The target is the S4 domain-containing protein YaaA from Leuconostoc.

Target sequence: MTKNIKITTEYITLTQLLKEENIISSGGQAKYYLMDFPVLLNGETENRRGKKLYNHDEITVDGENYVISLADNADEMIAAAQEEKAERAAAAKKTVRNDRIKAQKAAVAKERKEARFAELRKKNGTRAGGFGRSNQGGRGTGPKGPSSWNSNR

Starting nanobody, numbered sequentially: QVQLVESGGSLVQPGGSLRLSCAASGRTSSINAVGWFRQAPGKEREFVAAILGRRGITNYADSAKGRFTLSRDNTKNTVYLQMNSLKPDDTAVYYCAASRRPSINTALGNYDYWGQGTQVTVSS

Predicted structure:
């Protein structure tokens, strides 16, 4: 007997087939199932639970034949999923770029601060630390009296 | 030909425990799965739990999860159903069934051999 398995994704895994057809009760069982009962994929033995099954693939398990087929709405579903994936990738790329820009700005601010400390040393000629320890970027907002870099609150 | 004999059915109080046994004899090398089903008065026979393959992967009905446990003694060709925290709703005739199919399927038609049943009654 041959069963058509309609999918709305580009592929499903062997684990998904076994679970959806109630051959196993949970995805975690697929490894142990396939150790006892390897399947045939397109006539060849397959025991990898993560094996991808595409349109037109034929699987034999439990004396049953399964044929993977794209559902009538599969083109729409695949295109929508690809569009959503692209949107997520673009958002992730934007976040990484923003984080890098923040790090670059922090590095520049640090350099300017160090140059300013060096300038003050030359003018004053003393080691007294003539300015406060206030700094931007979480070291304490400056001028609130004697805030330190590491004021934990 | 495979023969299945259930034992262990009894009358118990709510909250009690029972252990059912299913002893298999005959051509047992052809058996891939052993399951337990039950039938309460006026109801259809329903799946309880099953164990499949040498690795012993299991499936439990929602009504059995957390309360019932399958185990197996391969040297005795026997499958056990440990039933804990029994409720009046668990009252039924419990049937052992065996399948030649490599599937943990819950459908009655997938099981080739059936035992005679053992009565479990949960009542005060």
């Amino acid at each position: 007997m041959t069963k058509n398995i309609k999918i709305t994704t580009e592929y499903i895994t062997l684990t998904q087939l076994l679970k959806e057809e109630n051959i196993i009760s949970s995805g975690g069982q697929a490894k142990y199932y396939l150790m006892d009962f390897p399947v045939l994929l397109n006539g060849e033995t397959e025991n990898r639970r993560g094996k991808k099954l595409y349109n037109h693939d034929e699987i034999t398990v439990d004396g049953e034949n399964y044929v993977i087929s794209l559902a009538d709405n599969a083109d729409e579903m695949i295109a929508a999923a690809q569009e959503e994936k692209a949107e997520r990738a673009a958002a992730a790329k934007k976040t990484v770029r923003n984080d890098r820009i923040k790090a670059q700005k922090a590095a520049v601010a640090k350099e300017r601060k160090e140059a300013r400390f060096a300038e003050l040393r030359k003018k004053n000629g003393t080691r007294a630390g003539g300015f406060g320890r206030s700094n931007q970027g979480g070291r304490g907002t400056g001028p609130k009296g004697p805030s330190s870099w590491n004021s934990n609150r | 030909q495979v023969q299945l004999v259930e034992s262990g059915g009894s009358l118990v109080q709510p909250g009690g425990s029972l252990r059912l046994s299913c002893a298999a004899s005959g051509r047992t090398s052809s058996i891939n799965a052993v399951g337990w089903f039950r039938q309460a008065p006026g109801k259809e026979r329903e799946f309880v739990a099953a164990i499949l393959g040498r690795r012993g992967i299991t499936n439990y009905a929602d009504s059995a999860k957390g309360r019932f446990t399958l185990s197996r003694d391969n040297t005795k060709n026997t499958v056990y159903l440990q039933m804990n925290s029994l409720k009046p709703d668990d009252t039924a005739v419990y049937y052992c069934a065996a399948s030649r199919r490599p599937s943990i399927n819950t459908a009655l038609g997938n099981y080739d051999y059936w035992g005679q049943g053992t009565q479990v009654t949960v009542s005060s």

All structures and binding outcomes described here are computed predictions, not measurements.

The first design carries I104T in CDR3, which is predicted to diminish binding. The binder's Ile104 packs against Ile23, Ile24 and Ser25 in a target loop. Threonine keeps the backbone pairing with Ile23 and adds a hydrogen bond there, but the packing disappears and the pose shifts. This loop seems to favor a larger, nonpolar partner. The starting sequence remains the working design.

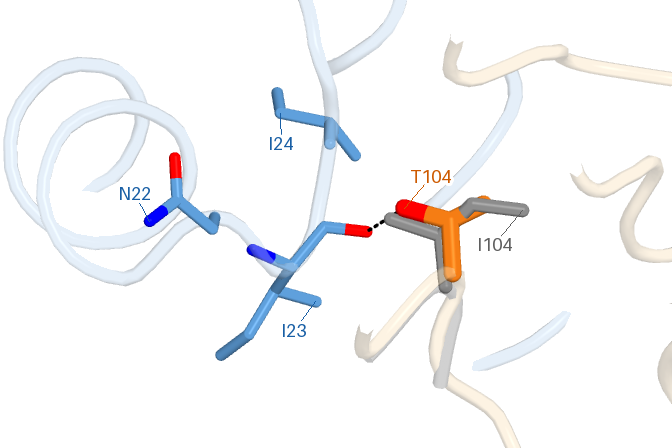
I104T beside target Asn22, Ile23 and Ile24, with the old side chain gray, the new one orange and target residues blue. Only one of the repeated predictions is pictured each time, with dashes for its possible hydrogen bonds; the description keeps to bonds found in a majority of the models.

With L52W, R55I and S103D, predicted binding is greatly reduced, and no reliable pose emerges. In CDR2, Leu52 normally rests on the target's Tyr33 and Phe37, while Arg55 lies along its helix at Tyr32, Met35 and Asp36, forming a salt bridge to the aspartate. Tryptophan may crowd the first site and isoleucine fall short of the second, but their effects cannot be separated.

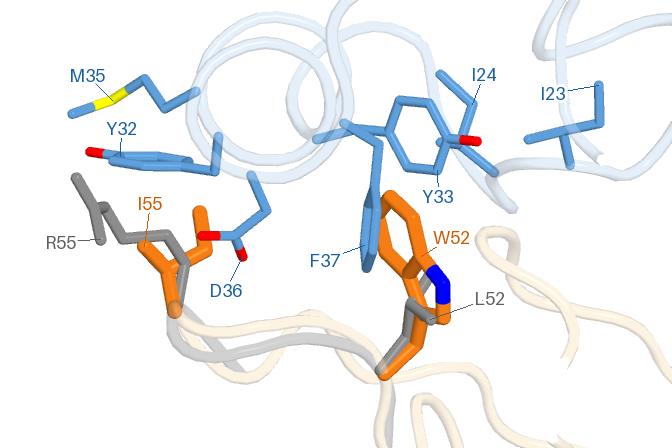
L52W and R55I near target Tyr32, Tyr33, Asp36 and Phe37.

Combining V34M, L52I, R55G and N110S is predicted to diminish binding sharply. The binder's Val34 and Asn110 have no steady target contacts, so suspicion falls on CDR2, where glycine removes the side chain lying along the target helix and isoleucine reshapes the contact with its aromatic residues. The modelled pose is too uncertain to confirm this.

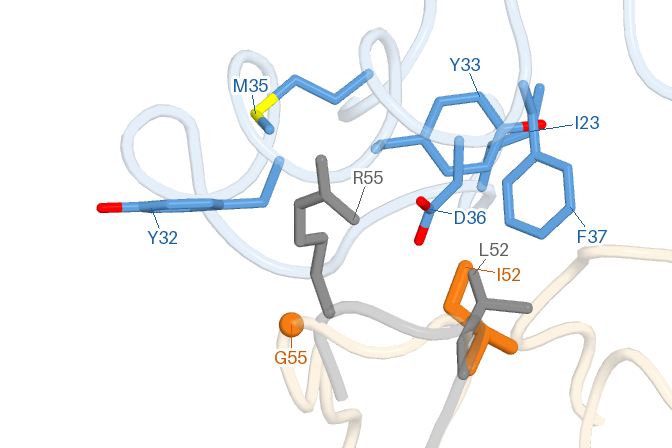
R55G and L52I near target Tyr32, Tyr33, Asp36 and Phe37.

The next design introduces N59Y, R101N and I104L. Predicted binding falls steeply, leaving no dependable pose. Tyrosine adds bulk where the binder's Asn59 meets target Ser25, asparagine cannot reproduce Arg101's salt bridge to target Glu64, and leucine changes the shape presented to the Ile23 loop. None can be blamed individually.

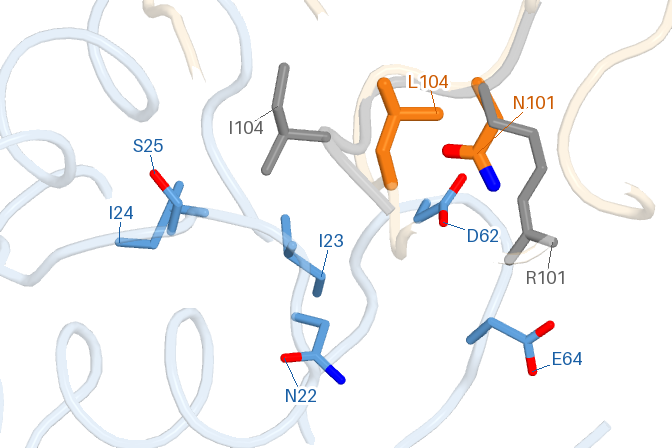
I104L and R101N with target Ile23, Ile24, Asp62 and Glu64.

On its own, R55S is predicted to diminish binding severely, and the nanobody can no longer be placed with confidence. Serine lacks both arginine's charge and the length to cover the target's Tyr32, Met35 and Asp36. Position 55 evidently matters, though this design cannot say which property counts more.

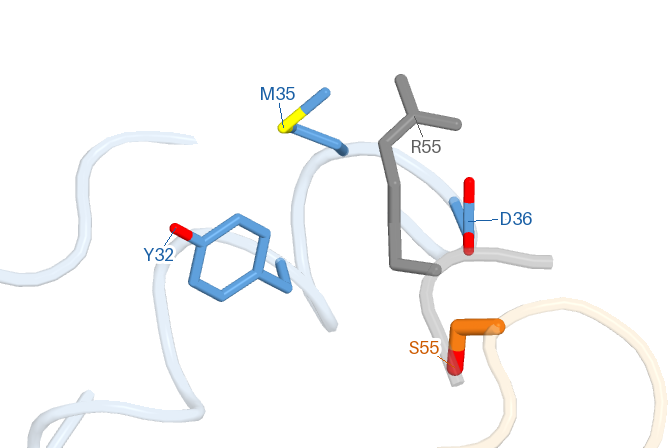
R55S beside target Tyr32, Met35 and Asp36.

For N32M, R54K and I57S together, predicted binding is much reduced and the pose is unresolved. In the working design, Asn32 of CDR1 touches target Phe37, Arg54 makes a backbone hydrogen bond to target Asp36, and Ile57 packs on target Gln29 and Tyr33. Lysine preserves the charge, so lost packing at position 57 is a plausible, unproven cause.

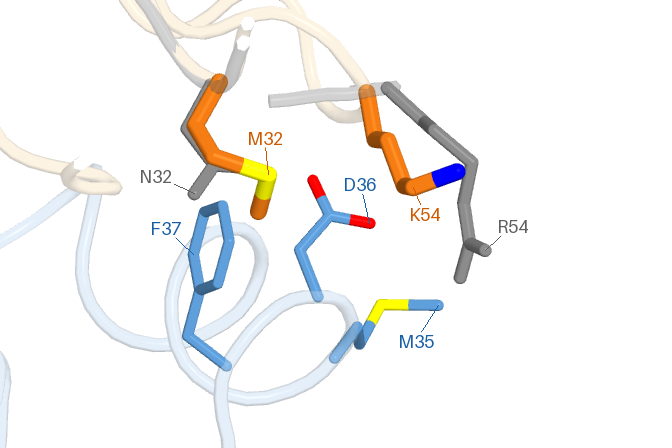
R54K and N32M near target Met35, Asp36 and Phe37.

G53V, R54G, T58D and S103I are jointly predicted to diminish binding greatly. With no trustworthy pose, the old contacts are the only guide. The binder's Gly53 grazes target Asp36 and Phe37, while Arg54 and Thr58 form backbone hydrogen bonds to the target, the latter at Ser25 and Gln29. Moving a glycine and adding a negative charge could distort CDR2 and disturb these bonds.

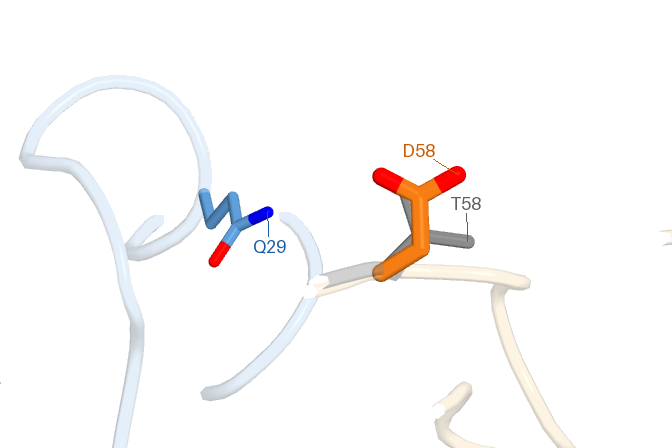
T58D beside target Gln29.

A design with R55Y, P102N and S103L is predicted to boost binding. The binder's Tyr55 gives up the salt bridge and backbone hydrogen bond to target Asp36, yet still covers Tyr32, Met35 and Asp36, suggesting that coverage matters more than charge. In CDR3, Asn102 keeps proline's contacts, adds packing on target Tyr33 and gains a backbone hydrogen bond to target Asp62, plausibly because it has the backbone NH that proline lacks. Leu103 packs on target Ile23, which serine only brushed. The credit is shared, and all three mutations enter the working design.

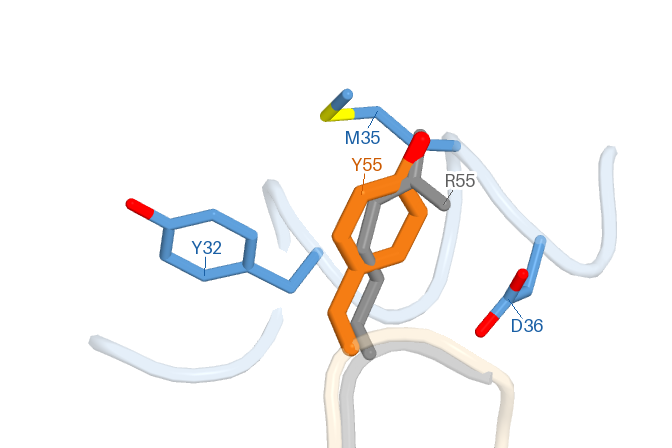
R55Y against target Tyr32, Met35 and Asp36.

Adding N102R improves predicted binding. Arginine retains the backbone hydrogen bonds to the target's Tyr33 and Asp62 and the packing on Phe37 and Asp62, though not that on Tyr33. Elsewhere, the binder's Tyr55 gains a backbone hydrogen bond to target Asp36. A positive charge may suit the acidic neighborhood, but no salt bridge appears, so the contacts explain the gain only partly. The mutation is carried forward.

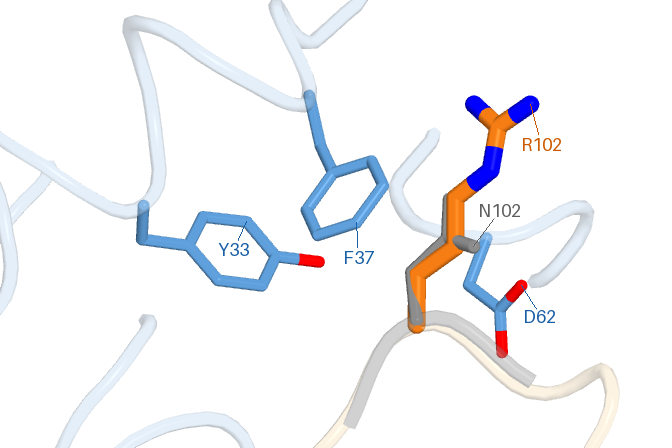
N102R with target Tyr33, Phe37 and Asp62.

The single mutation G53F leaves predicted binding far weaker, with no credible pose. The binder's Gly53 sits just within reach of target Asp36 and Phe37. There may be no room for a ring, or CDR2 may need a backbone shape that glycine adopts easily. Either reading fits the earlier design containing G53V.

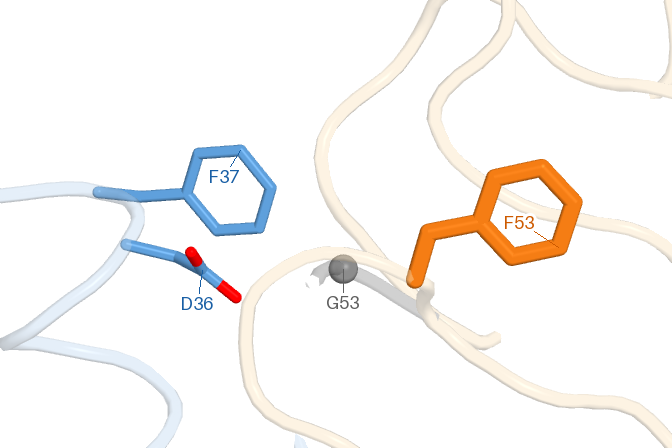
G53F beside target Asp36 and Phe37.

When L52S, I57K and R102P are combined, predicted binding drops heavily and the model finds no settled pose. All three positions contact target Tyr33. Serine and lysine replace compact hydrophobic side chains with polar ones, and proline, as in the starting design, probably cannot make the backbone hydrogen bond to target Asp62.

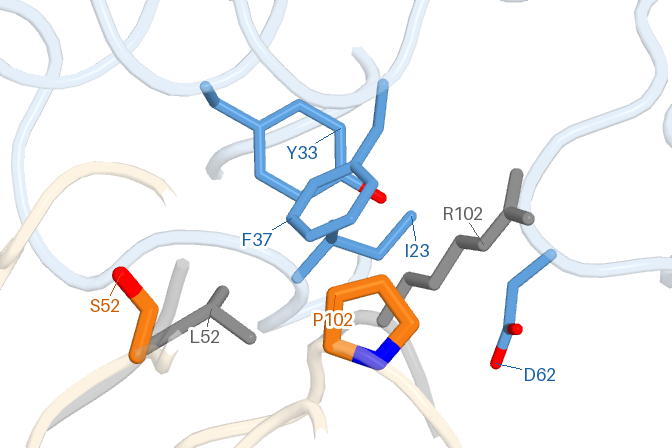
R102P and L52S near target Tyr33, Phe37 and Asp62.

Changing CDR3 with R101L, R102S, L103Y and N105A is predicted to diminish binding substantially. Ser102 and Tyr103 preserve their predecessors' contacts. However, Leu101 loses the salt bridge that arginine now makes to target Asp62, and Ala105 loses contact with target Asn22. The pose shifts, separating the binder's Ile104 from Ile24 and breaking its backbone pairing with Ile23, along with Tyr55's hydrogen bond to Asp36. The damage thus extends beyond the mutated residues.

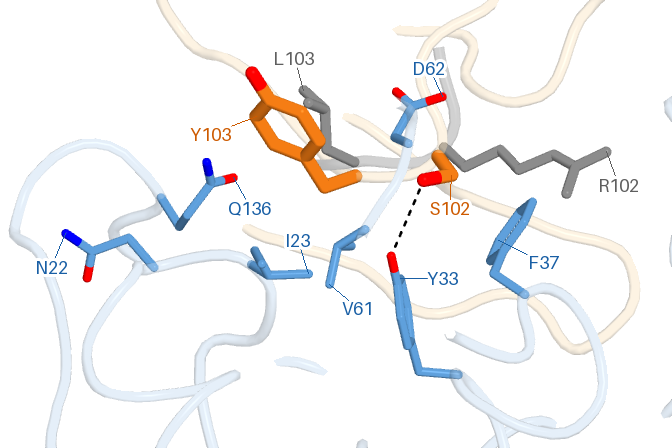
R102S and L103Y with target Ile23, Tyr33, Phe37 and Asp62.

With R100T, L103S, I104L and A107G, predicted binding is improved. The binder's Ser103 trades packing on target Ile23 for a hydrogen bond to the backbone of target Asn22, and Asn105 now pairs with Asn22 backbone to backbone. Leu104 stays bonded to Ile23 and packed on Ile24, though no longer on Ser25. Thr100 and Gly107 have no steady target contacts, and Tyr55 loses its hydrogen bond to Asp36. A closer fit between CDR3 and the target loop probably outweighs the losses. All four mutations join the working design, including the I104L that fared badly in different company.

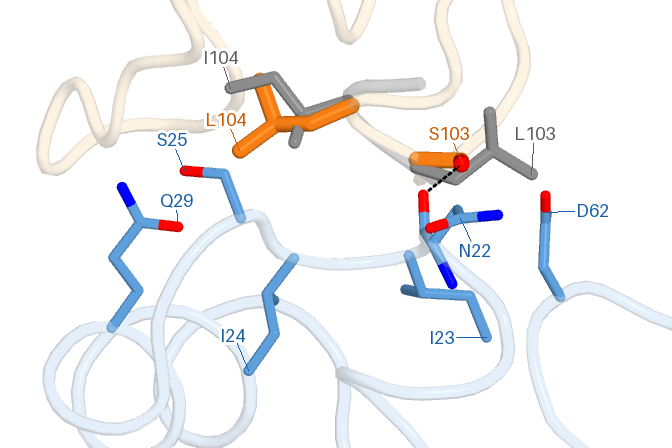
I104L and L103S along target Asn22, Ile23, Ile24 and Ser25.

I57Y alone is predicted to diminish binding markedly, and yields no convincing pose. The binder's Ile57 fits against Gln29 and Tyr33, one turn apart on the target helix. Tyrosine may be too bulky here. Together with the designs carrying serine and lysine, this suggests a need for a medium-sized hydrophobic side chain.

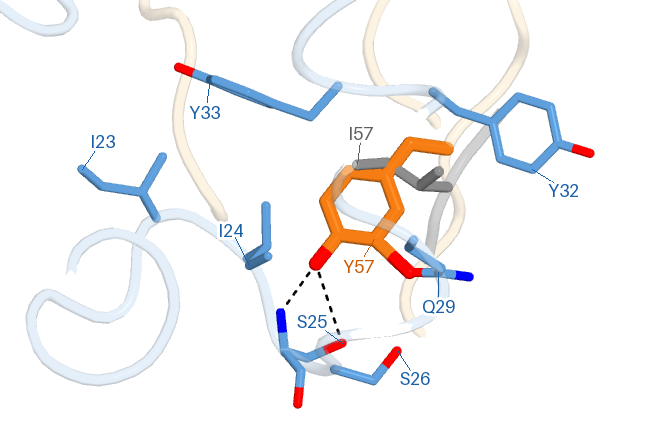
I57Y near target Ser25, Gln29, Tyr32 and Tyr33.

The set L52I, R102P, L104I and N110S reduces predicted binding considerably. The binder's Ile52 reaches target Tyr33 but not Phe37, and Pro102 loses the backbone hydrogen bond to Asp62 and the packing that Arg102 now has on Tyr33. Ile104 packs on target Ile23 and Ile24 but loses its backbone pairing, while Ser103 and Asn105 let go of Asn22. Ser110 stays clear of the target. New packing between the binder's Arg101 and Asp62 apparently cannot replace CDR3's lost hydrogen bonds.

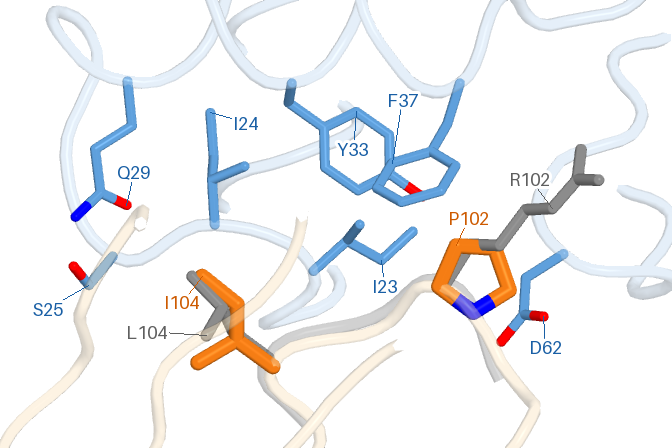
R102P and L104I with target Ile23, Ile24, Tyr33, Phe37 and Asp62.

Y55L, R101H and R102Y together bring a large reduction in predicted binding, and the pose becomes uncertain. Leucine may cover less of the target helix than tyrosine does, and both arginines near target Asp62 are removed. The binder's Arg101 only skims that residue in the working design, making positions 55 and 102 the likelier causes.

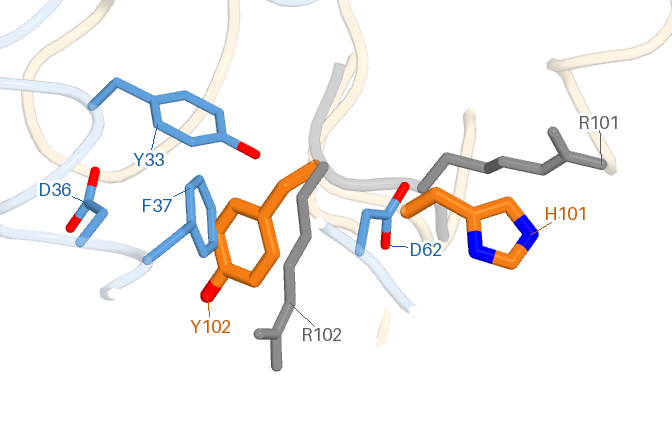
R102Y and R101H near target Tyr33, Asp36, Phe37 and Asp62.

For Y55F, I57G and S103I, predicted binding is strongly reduced, with no well-defined pose. Phenylalanine keeps the ring at position 55, but glycine removes the side chain packed on target Gln29 and Tyr33, and isoleucine lacks the hydroxyl with which Ser103 bonds to target Asn22. These losses could suffice, so the value of Tyr55's hydroxyl remains unknown.

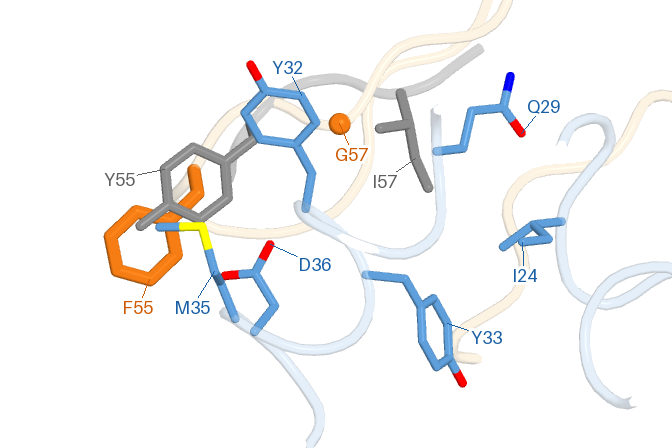
Y55F and I57G along target Gln29, Tyr32, Tyr33, Met35 and Asp36.

L52F is predicted to diminish binding greatly. Phenylalanine still packs on the target's Tyr33 and Phe37, yet in CDR3, Ser103 and Asn105 lose their hydrogen bonds to target Asn22. The larger side chain may alter how the nanobody sits, costing contacts elsewhere. The working design keeps Leu52.

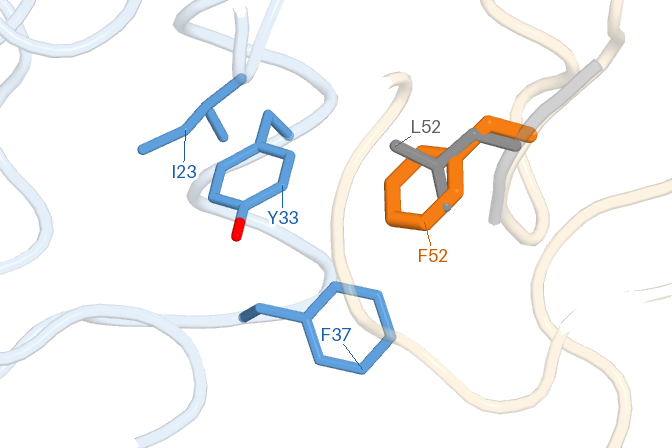
L52F with target Ile23, Tyr33 and Phe37.

The best design overall carries R55Y, R100T, P102R, I104L and A107G, with position 103 back at serine. Its interface is modelled with confidence, and its predicted binding is far better than that of the starting nanobody.

Final sequence: QVQLVESGGSLVQPGGSLRLSCAASGRTSSINAVGWFRQAPGKEREFVAAILGRYGITNYADSAKGRFTLSRDNTKNTVYLQMNSLKPDDTAVYYCAASTRRSLNTGLGNYDYWGQGTQVTVSS

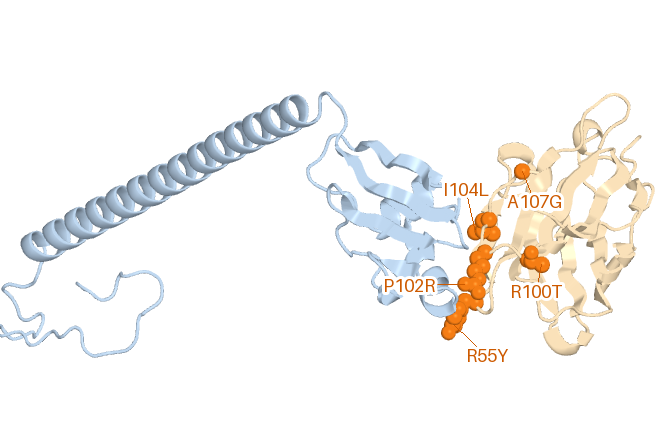
The final complex, with the target pale blue, the binder pale orange and side chains that differ from the start as orange spheres.

The predictions favor a binder that covers the target helix from Gln29 to Asp36 with CDR2 and follows the loop from Asn22 to Ile24 with CDR3. In CDR2, they favor leucine at 52 against target Tyr33 and Phe37, glycine at 53, a large side chain such as tyrosine at 55, and isoleucine at 57. The binder's Arg54 ends in a salt bridge with target Asp36, Thr58 supplies backbone hydrogen bonds to Ser25 and Gln29, and Asn32 and Asn59 add packing, though none of these was changed alone.

In CDR3, the predictions favor arginine at 102, with backbone hydrogen bonds to target Tyr33 and Asp62, and a hydrophobic residue at 104, leucine in the best design, against target Ile24. The binder's Ser103, Leu104 and Asn105 together hold the backbone of target Asn22 and Ile23. The predictions disfavor aromatic rings at 52, 53 and 57, a small residue at 55, threonine at 104, and combinations that restore proline at 102 or loosen CDR3's hydrogen bonds to the target loop.